# Side-chain changes in a minibinder for a 2Fe-2S cluster binding protein

The target is a 2Fe-2S iron-sulfur cluster binding domain-containing protein, and the sequence used here may represent a single domain of it.

Target sequence: MGKIIFIEHDDTTHVIEFKVGSSLMQVAVDNAIPGIDGDCGGECACGTCHIIVADEWFEKTGAPGDDEEQMLSMTPERTKTSRLGCQVKTTEAMDGMTVRLPEFQM

Starting minibinder, 89 residues: SKLLMRRYLKRLKRYIKKHHKSRPARIAGKHLFFALIDAGGSEREFEKQYEHMKRILSKRHKDKEFKKAFEKARKKALKILEEYLREAQ

A model of the two together, with the target as the first chain:
């Protein structure tokens, strides 16, 4: 129904349809987007699903919780609009949202 | 620097490929790679970042296999860092 736009570090762009309620990590992994994986199974345990939300979209993702903040504190490319993709559940308001992927995420 | 980070990335990718079937080893390797990037070539800063990560990750990964994987990755990361420092003078 809605679309999320994933932009890799080298500007390679993926426009991916999402079902409301899926996490950003799950949307990316299900569509084989490079640079994000789900090693932690979506439990905020490993920090390998780091995404950088476009400034104009960040408010629609909510704020990181305490556990997510701790994991983000270990992420070298962390910005003001960084989230762990497993902690961001998609909503109808996110249709057209742009997120960037960090360079050094395996 | 970006060049330094790309060298660490190559070594870490090799470590992760060697342990691809071990989820604890993959997670430990990725986080130790983060510590290497943050350390910027400093062993002191690497140890500081490692202890920070150990404190946080130990709350989330309490099993023996994760603890062993994390210690193994630490030793490998230190070896990589020491080798790099000697080559770079």
């Amino acid at each position: 129904m809605g679309k999320i736009i994933f932009i890799e570090h080298d500007d390679t762009t993926h426009v991916i349809e999402f079902k409301v309620g899926s996490s950003l990590m799950q949307v990316a992994v299900d569509n084989a987007i490079p640079g994000i994986d789900g090693d932690c199974g979506g439990e905020c345990a490993c920090g390998t699903c780091h995404i950088i939300v476009a400034d104009e979209w960040f408010e629609k993702t909510g704020a990181p919780g305490d556990d997510e903040e701790q994991m983000l504190s270990m992420t070298p490319e962390r910005t003001k609009t960084s989230r762990l993709g497993c902690q961001v559940k998609t909503t109808e308001a996110m249709d057209g949202m742009t997120v960037r992927l960090p360079e050094f995420q395996m | 620097s970006k060049l330094l980070m790309r060298r660490y990335l190559k070594r870490l990718k090799r470590y992760i490929k060697k342990h691809h079937k071990s989820r604890p080893a993959r997670i430990a390797g990725k986080h130790l790679f983060f510590a290497l990037i943050d350390a910027g070539g400093s062993e002191r800063e690497f140890e500081k970042q490692y202890e920070h990560m150990k404190r946080i990750l130990s709350k989330r990964h309490k099993d023996k296999e994760f603890k062993k994987a994390f210690e193994k990755a630490r030793k490998k990361a230190l070896k990589i860092l020491e080798e790099y420092l000697r080559e770079a003078q």

The site on the target consists mostly of loops. One stretch runs from Asp37 to Thr48 and is rich in cysteines, small residues and acids, while another runs from Glu103 to Met106 at the end of the chain. A helical segment adds Asp67, Gln70, Met71, Ser73 and Met74, then leads into a loop bearing Thr75 and Pro76. The binder meets this surface with three helices.

Each mutant is compared with the template, meaning the best design so far, which is initially the starting sequence. All structures and binding effects described here are computed, and would need experiments to confirm them.

1. The predicted binding call for H61N against the target is a large loss. Binder His61, in a loop after helix 3, hydrogen bonds to the backbone of target Ala45. With asparagine there, the binder cannot be placed reliably on the target. Asparagine also forms hydrogen bonds, so the reach or shape of the histidine ring may be what matters. The template keeps His61.

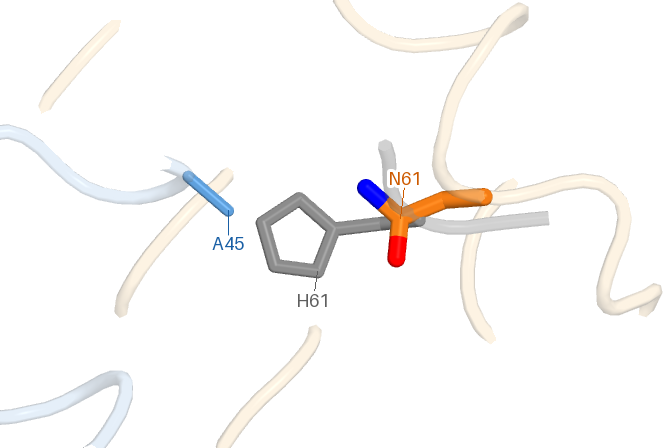
H61N is shown with target Ala45, with the old side chain in gray, the new one in orange and the target in blue. Throughout, dashed lines are the polar contacts of just the one model drawn; the description keeps to bonds found in a majority of the models.

2. There is reason to expect that R60A makes binding to the target much weaker. Binder Arg60, on helix 3, forms a salt bridge with target Asp67. It also hydrogen bonds to the target's Gln70 and the backbone of Cys44 and Asp67, and lies against its Ala45 and Met71. A methyl group can replace little of this, which probably explains why the mutant has no well-defined binding mode. Arg60 stays.

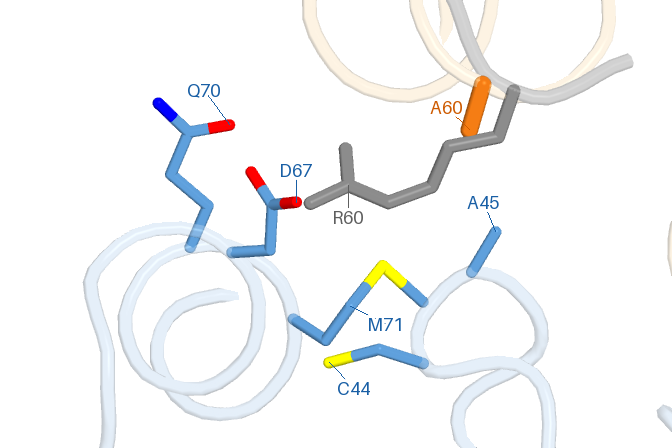
R60A is shown with target Cys44, Ala45, Asp67, Gln70 and Met71.

3. Relative to the template, D38T is predicted to be highly detrimental to binding. Binder Asp38, on helix 2, rests against target Pro76. Threonine removes the charge and branches at the beta carbon, a shape that helices tend to disfavor. No dependable complex emerges, so the cause remains uncertain, and the mutation is dropped.

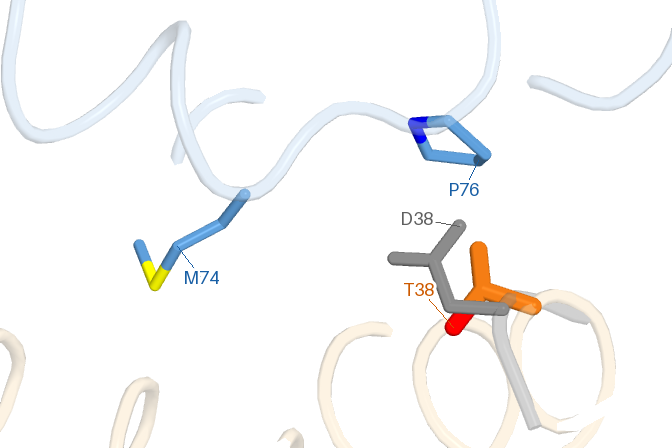
D38T is overlaid on the template's pose beside target Met74 and Pro76.

4. For D38F, the computed call is a large loss of binding. An aromatic ring can in principle stack on a proline, but here the aspartate's contact with target Pro76 gives way to an uncertain placement of the whole binder. The ring may be too bulky for these surroundings. The template is unchanged.

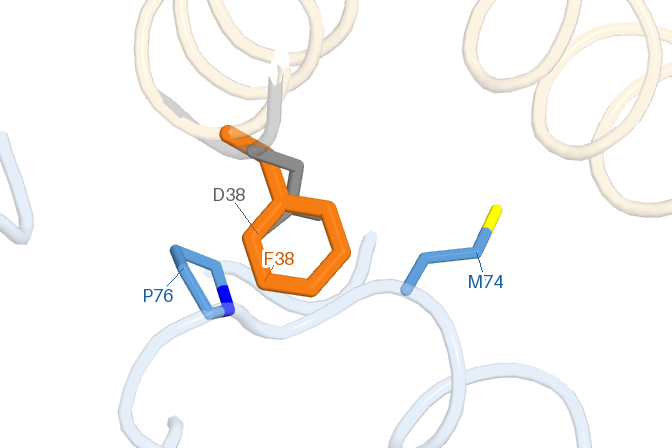
D38F is superimposed on the template's pose with target Met74 and Pro76.

5. F33H is expected to make binding much weaker. Binder Phe33, on helix 2, packs against target Phe104, and the histidine mutant finds no convincing position on the target. Histidine retains a ring but is smaller and more polar, which suggests that this contact needs a hydrophobic surface. Phe33 is retained.

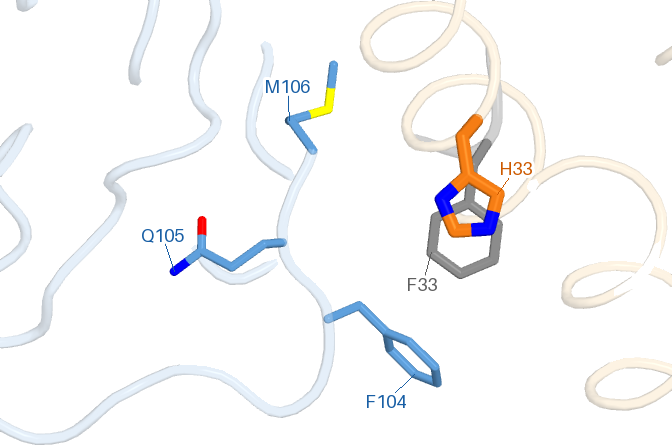
F33H is shown with target Phe104, Gln105 and Met106.

6. I56W is predicted to be roughly neutral for binding. Binder Ile56, on helix 3, touches target Gln70 and Met74. Tryptophan keeps both contacts, reaches target Met71 and adds a hydrogen bond to Gln70. Elsewhere, binder His31 shifts its hydrogen bond from the backbone of target Cys46 to that of Ala45 and meets Met71, while binder Phe34 meets target Gly47. However, binder Ile27 leaves target Cys46, and binder His52 loses its hydrogen bond to target Ser73. The gains and losses appear to cancel, and the template keeps Ile56.

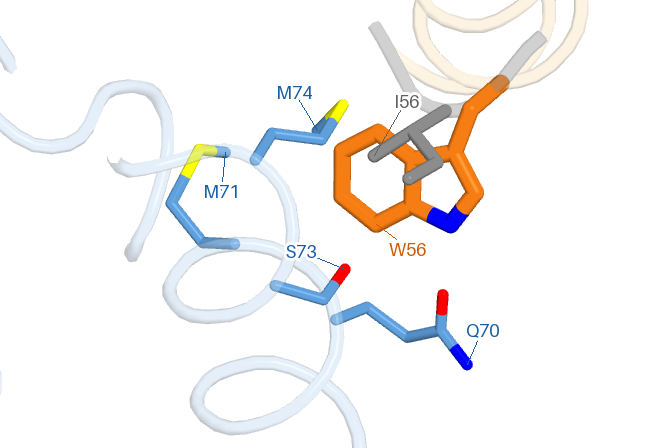
I56W is shown with target Gln70, Met71, Ser73 and Met74.

7. The modelled call for R60E is a large loss of binding. Glutamate puts a negative charge where the binder's arginine pairs with target Asp67, and its side chain cannot donate the same hydrogen bonds to the target backbone. Repulsion and missing bonds plausibly account for the lack of a reliable complex. The mutant is set aside.

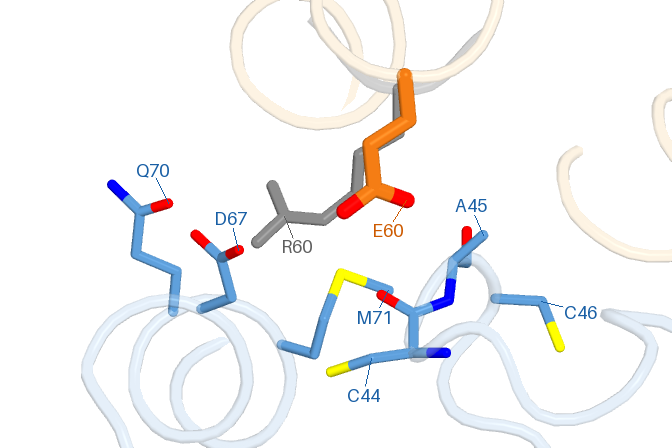
R60E is overlaid on the template's pose among target Cys44, Ala45, Cys46, Asp67, Gln70 and Met71.

8. There is reason to expect that K13V and K30N together make binding much weaker. Binder Lys13, on helix 1, lies against target Met106. Binder Lys30, on helix 2, forms salt bridges with target Asp37 and Asp39 and touches target Thr48 and Met106. The double mutant cannot be positioned with confidence. Loss of the salt bridges is a reasonable suspect, but neither mutation is tested alone. Both lysines stay.

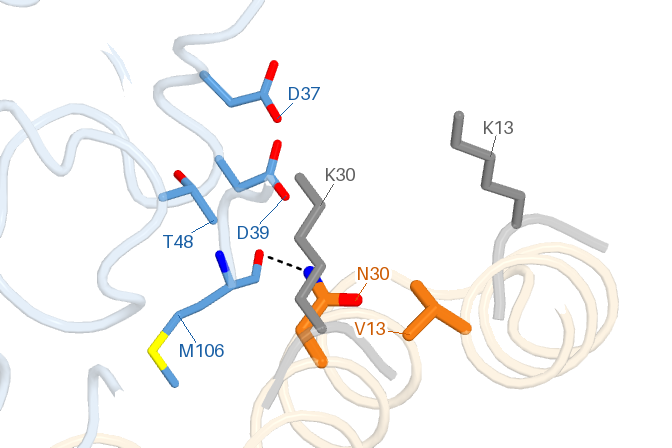
K13V and K30N are shown with target Asp37, Asp39, Thr48 and Met106.

9. Relative to the template, D38V is predicted to be strongly detrimental to binding. Valine offers a nonpolar surface where the binder's aspartate meets target Pro76, yet no clear bound arrangement results. Like threonine, it is beta-branched and may sit poorly at this point in helix 2. The mutation is not kept.

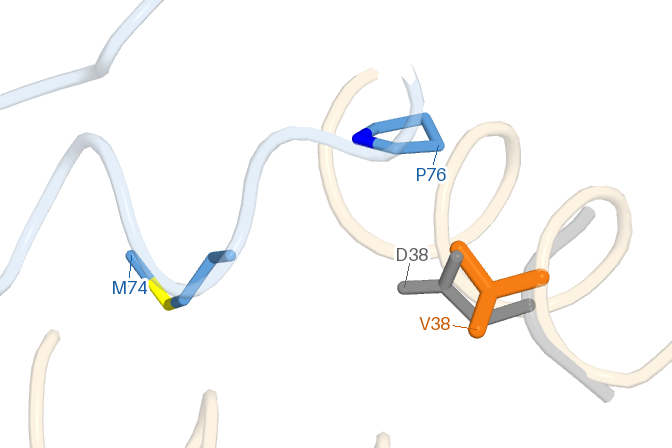
D38V is laid onto the template's pose near target Met74 and Pro76.

10. The predicted binding call for F34N is a large gain. At this helix 2 position, both phenylalanine and asparagine contact target Pro76, and the differences arise elsewhere. Binder Ile27 gains contact with target Ala45, and binder Lys30 with target Cys46. Binder His31 moves its hydrogen bond from the backbone of target Cys46 to that of Ala45, while binder Leu57 parts from target Met71. The smaller, polar side chain may let helix 2 settle better against the cysteine-rich loop. This mutant becomes the template.

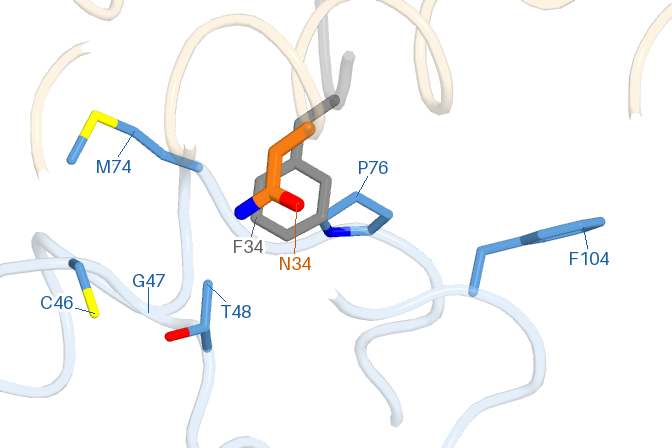
F34N is shown with target Cys46, Gly47, Thr48, Met74, Pro76 and Phe104.

11. N34I is expected to make binding much weaker. Isoleucine still touches target Pro76, but the preceding rearrangement is largely undone. Binder Ile27 loses target Ala45, binder Lys30 loses target Cys46, and binder Leu9 also loses target Phe104. Binder His31 regains its bond to the target's Cys46 backbone, and binder Leu57 and Arg60 pack against target Met71 and Asp67 respectively, evidently without compensating. With both phenylalanine and isoleucine faring poorly, the position seems to prefer a compact polar group. Asn34 stays.

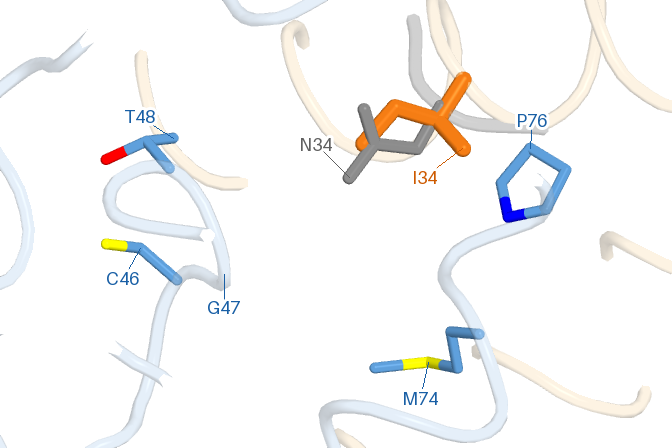
N34I is shown with target Cys46, Gly47, Thr48, Met74 and Pro76.

12. R60L is predicted to be highly detrimental to binding. In the current template, the steady contact of binder Arg60 is with target Met71. Leucine might seem suited to a methionine, but the mutant gives no trustworthy complex. Taken with alanine and glutamate, this suggests a need for arginine's length and positively charged tip. Arg60 is retained.

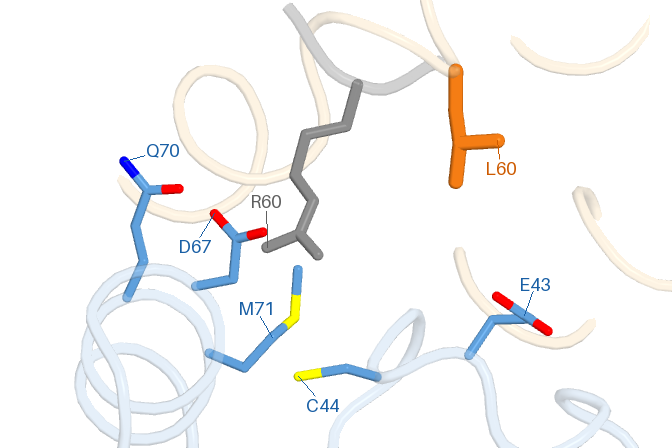
R60L is overlaid on the template's pose with target Glu43, Cys44, Asp67, Gln70 and Met71.

13. For R23Y, the computed call is a large loss of binding. Binder Arg23, on helix 2, hydrogen bonds to the backbone of target Cys40, and with tyrosine the binder's placement becomes uncertain. A rigid, neutral ring is probably a poor substitute for a flexible cation beside this acidic loop. The template is unchanged.

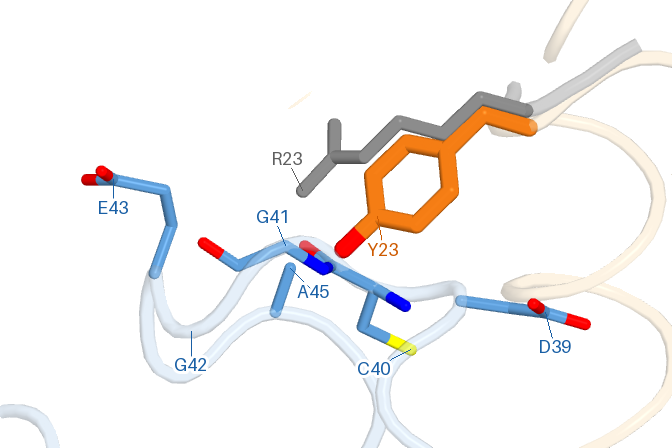
R23Y is superimposed on the template's pose with target Asp39, Cys40, Gly41, Gly42, Glu43 and Ala45.

14. There is reason to expect that Y50V makes binding stronger. Binder position 50 lies on helix 3, and neither tyrosine nor valine maintains contact with the target, so the contacts do not explain the gain. An effect on the binder's own helix packing is possible. Val50 joins Asn34 in the template.

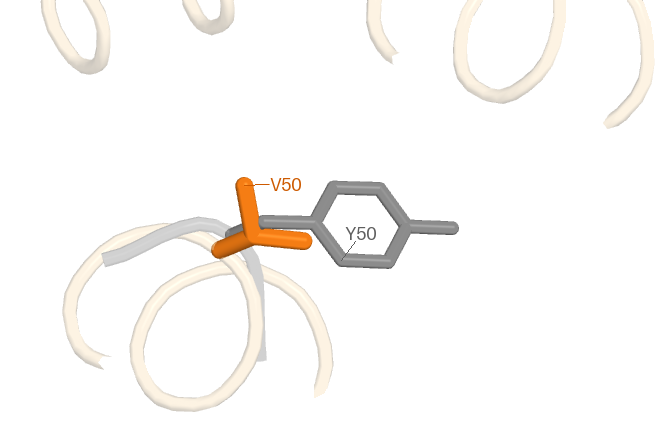
Y50V is shown with no target residue near enough to be drawn.

15. Relative to the template, R23W is predicted to be strongly detrimental to binding. Binder Arg23 here lies against target Cys40 and hydrogen bonds to the backbone of target Asp39 and Cys40. Tryptophan, like tyrosine, leaves the binding mode unresolved, supporting the inference that aromatic bulk cannot replace arginine's flexibility and charge. Arg23 stays.

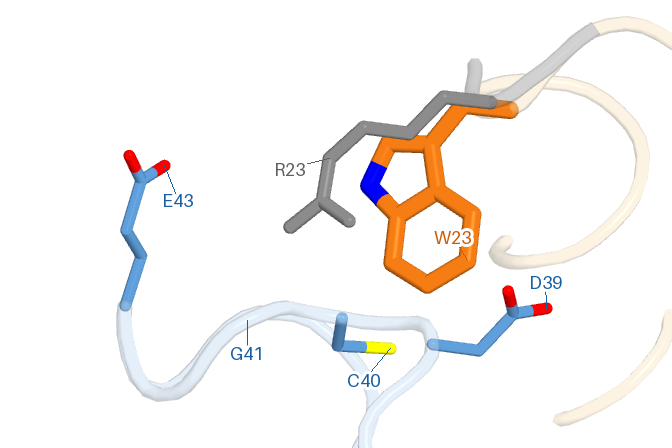
R23W is laid onto the template's pose beside target Asp39, Cys40, Gly41 and Glu43.

16. The modelled call for K2Q is a loss of binding. Binder Lys2, at the start of helix 1, rests against target Glu103 and forms a salt bridge with it. Glutamine is polar but uncharged and makes no lasting contact with the target, so the missing charge pair is the likely cause. The template keeps Lys2.

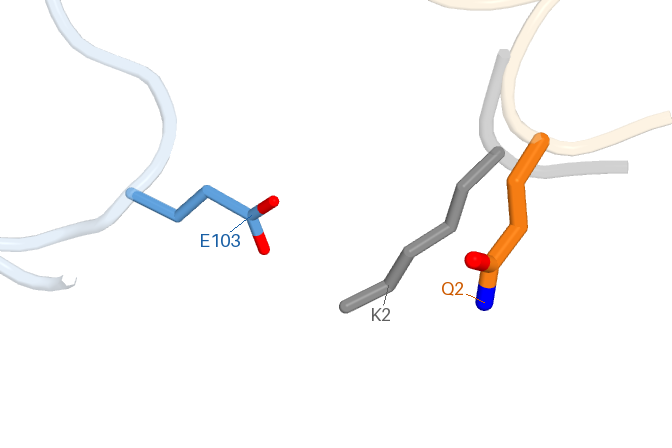
K2Q is shown with target Glu103.

17. I16R is expected to make binding much weaker. On helix 1, arginine preserves the isoleucine's contact with target Met106. That methionine even gains packing from binder Leu9 and Leu12, and a backbone hydrogen bond from binder Asn34. However, the salt bridge from binder Lys2 to target Glu103 disappears, as do the contacts of binder Ile27 with target Ala45 and binder Lys30 with target Cys46. Accommodating a long, charged side chain may shift the binder away from more valuable interactions. Ile16 is retained.

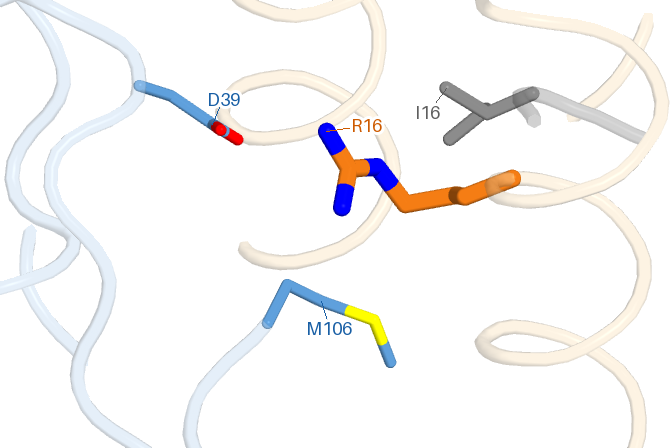
I16R is shown with target Asp39 and Met106.

18. H52N is predicted to be about neutral for binding. Binder His52, on helix 3, packs against and hydrogen bonds to target Ser73, whereas asparagine only grazes target Met74. A salt bridge appears between binder Lys17 and target Asp37. Either the Ser73 contact contributes little or the new charge pair offsets its loss. The template keeps His52.

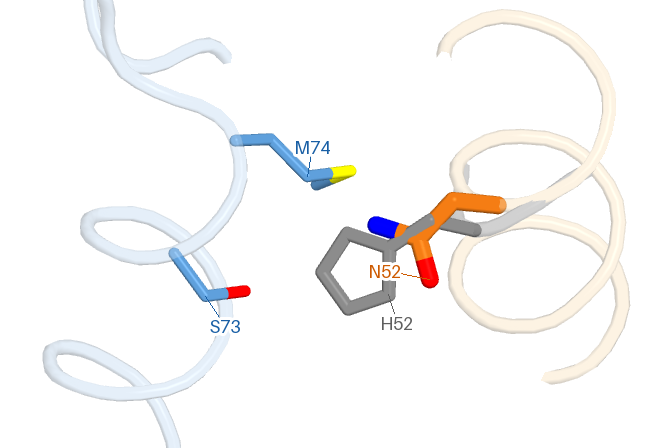
H52N is shown with target Ser73 and Met74.

19. The predicted binding call for I37V together with D38L is a gain. On helix 2, binder Val37 keeps the isoleucine's contacts with target Pro76 and Phe104, while binder Leu38 keeps target Pro76 and also reaches target Met74. Leucine suits helices and is neither beta-branched nor aromatic, which may distinguish it from threonine, valine and phenylalanine. Those were tested alongside Phe34, Ile37 and Tyr50, however, and neither new mutation is tested alone, so the credit belongs to the pair. Both are carried forward.

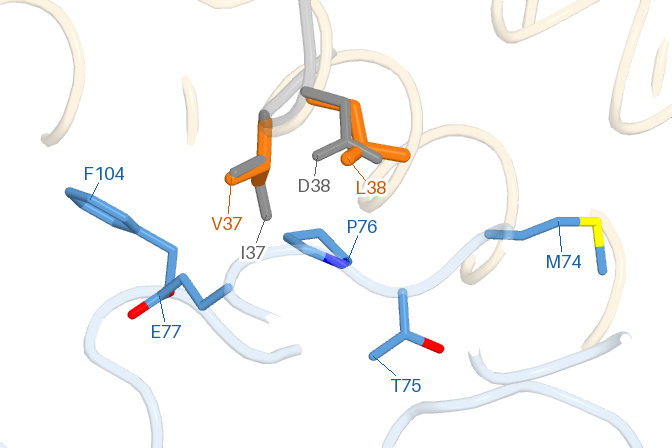
I37V and D38L are shown with target Met74, Thr75, Pro76, Glu77 and Phe104.

The best design overall carries F34N, I37V, D38L and Y50V. It is predicted to bind much better than the starting design, and its interface is modelled with confidence.

Final sequence: SKLLMRRYLKRLKRYIKKHHKSRPARIAGKHLFNALVLAGGSEREFEKQVEHMKRILSKRHKDKEFKKAFEKARKKALKILEEYLREAQ

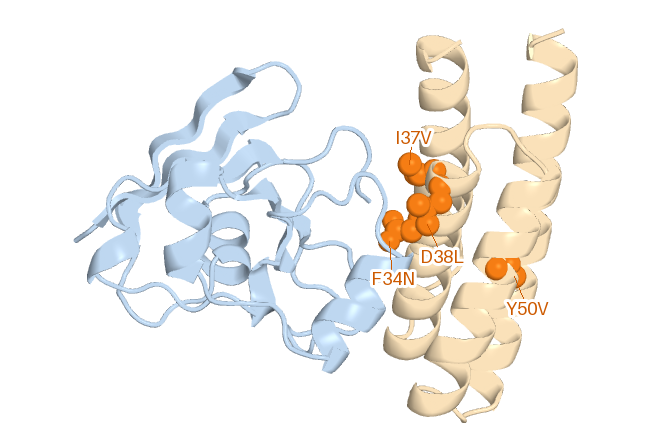
The final complex is shown with the target in pale blue, the binder in pale orange and the side chains that differ from the start as orange spheres.

For this target, the predictions favor a binder that meets acidic residues with long, positively charged side chains. Binder Arg60 pairs with target Asp67, binder Arg23 pairs with target Glu43, and both hydrogen bond to the backbone of the cysteine-rich loop. Binder Arg26 and Lys30 cover the target's patch at Asp37 and Asp39, while binder Lys2 and Arg6 meet target Glu103. Binder His31 adds a hydrogen bond to the backbone of target Ala45, and histidine is preferred to asparagine at binder position 61.

The predictions also favor hydrophobic side chains at binder positions 16 and 33, facing the end of the target chain, and the combination of Val37 and Leu38 over target Met74, Pro76 and Phe104. Binder position 34 does best with a compact, polar asparagine, and position 50 prefers valine to tyrosine despite having no steady target contact. Positions 52 and 56 tolerate the replacements tried. The binder changes predicted to be worth avoiding are removing or reversing the interface's positive charges, placing aromatic rings at 23 or bulky hydrophobic groups at 34, introducing arginine at 16 or histidine at 33, and, at least in the starting background, putting beta-branched or aromatic residues at 38.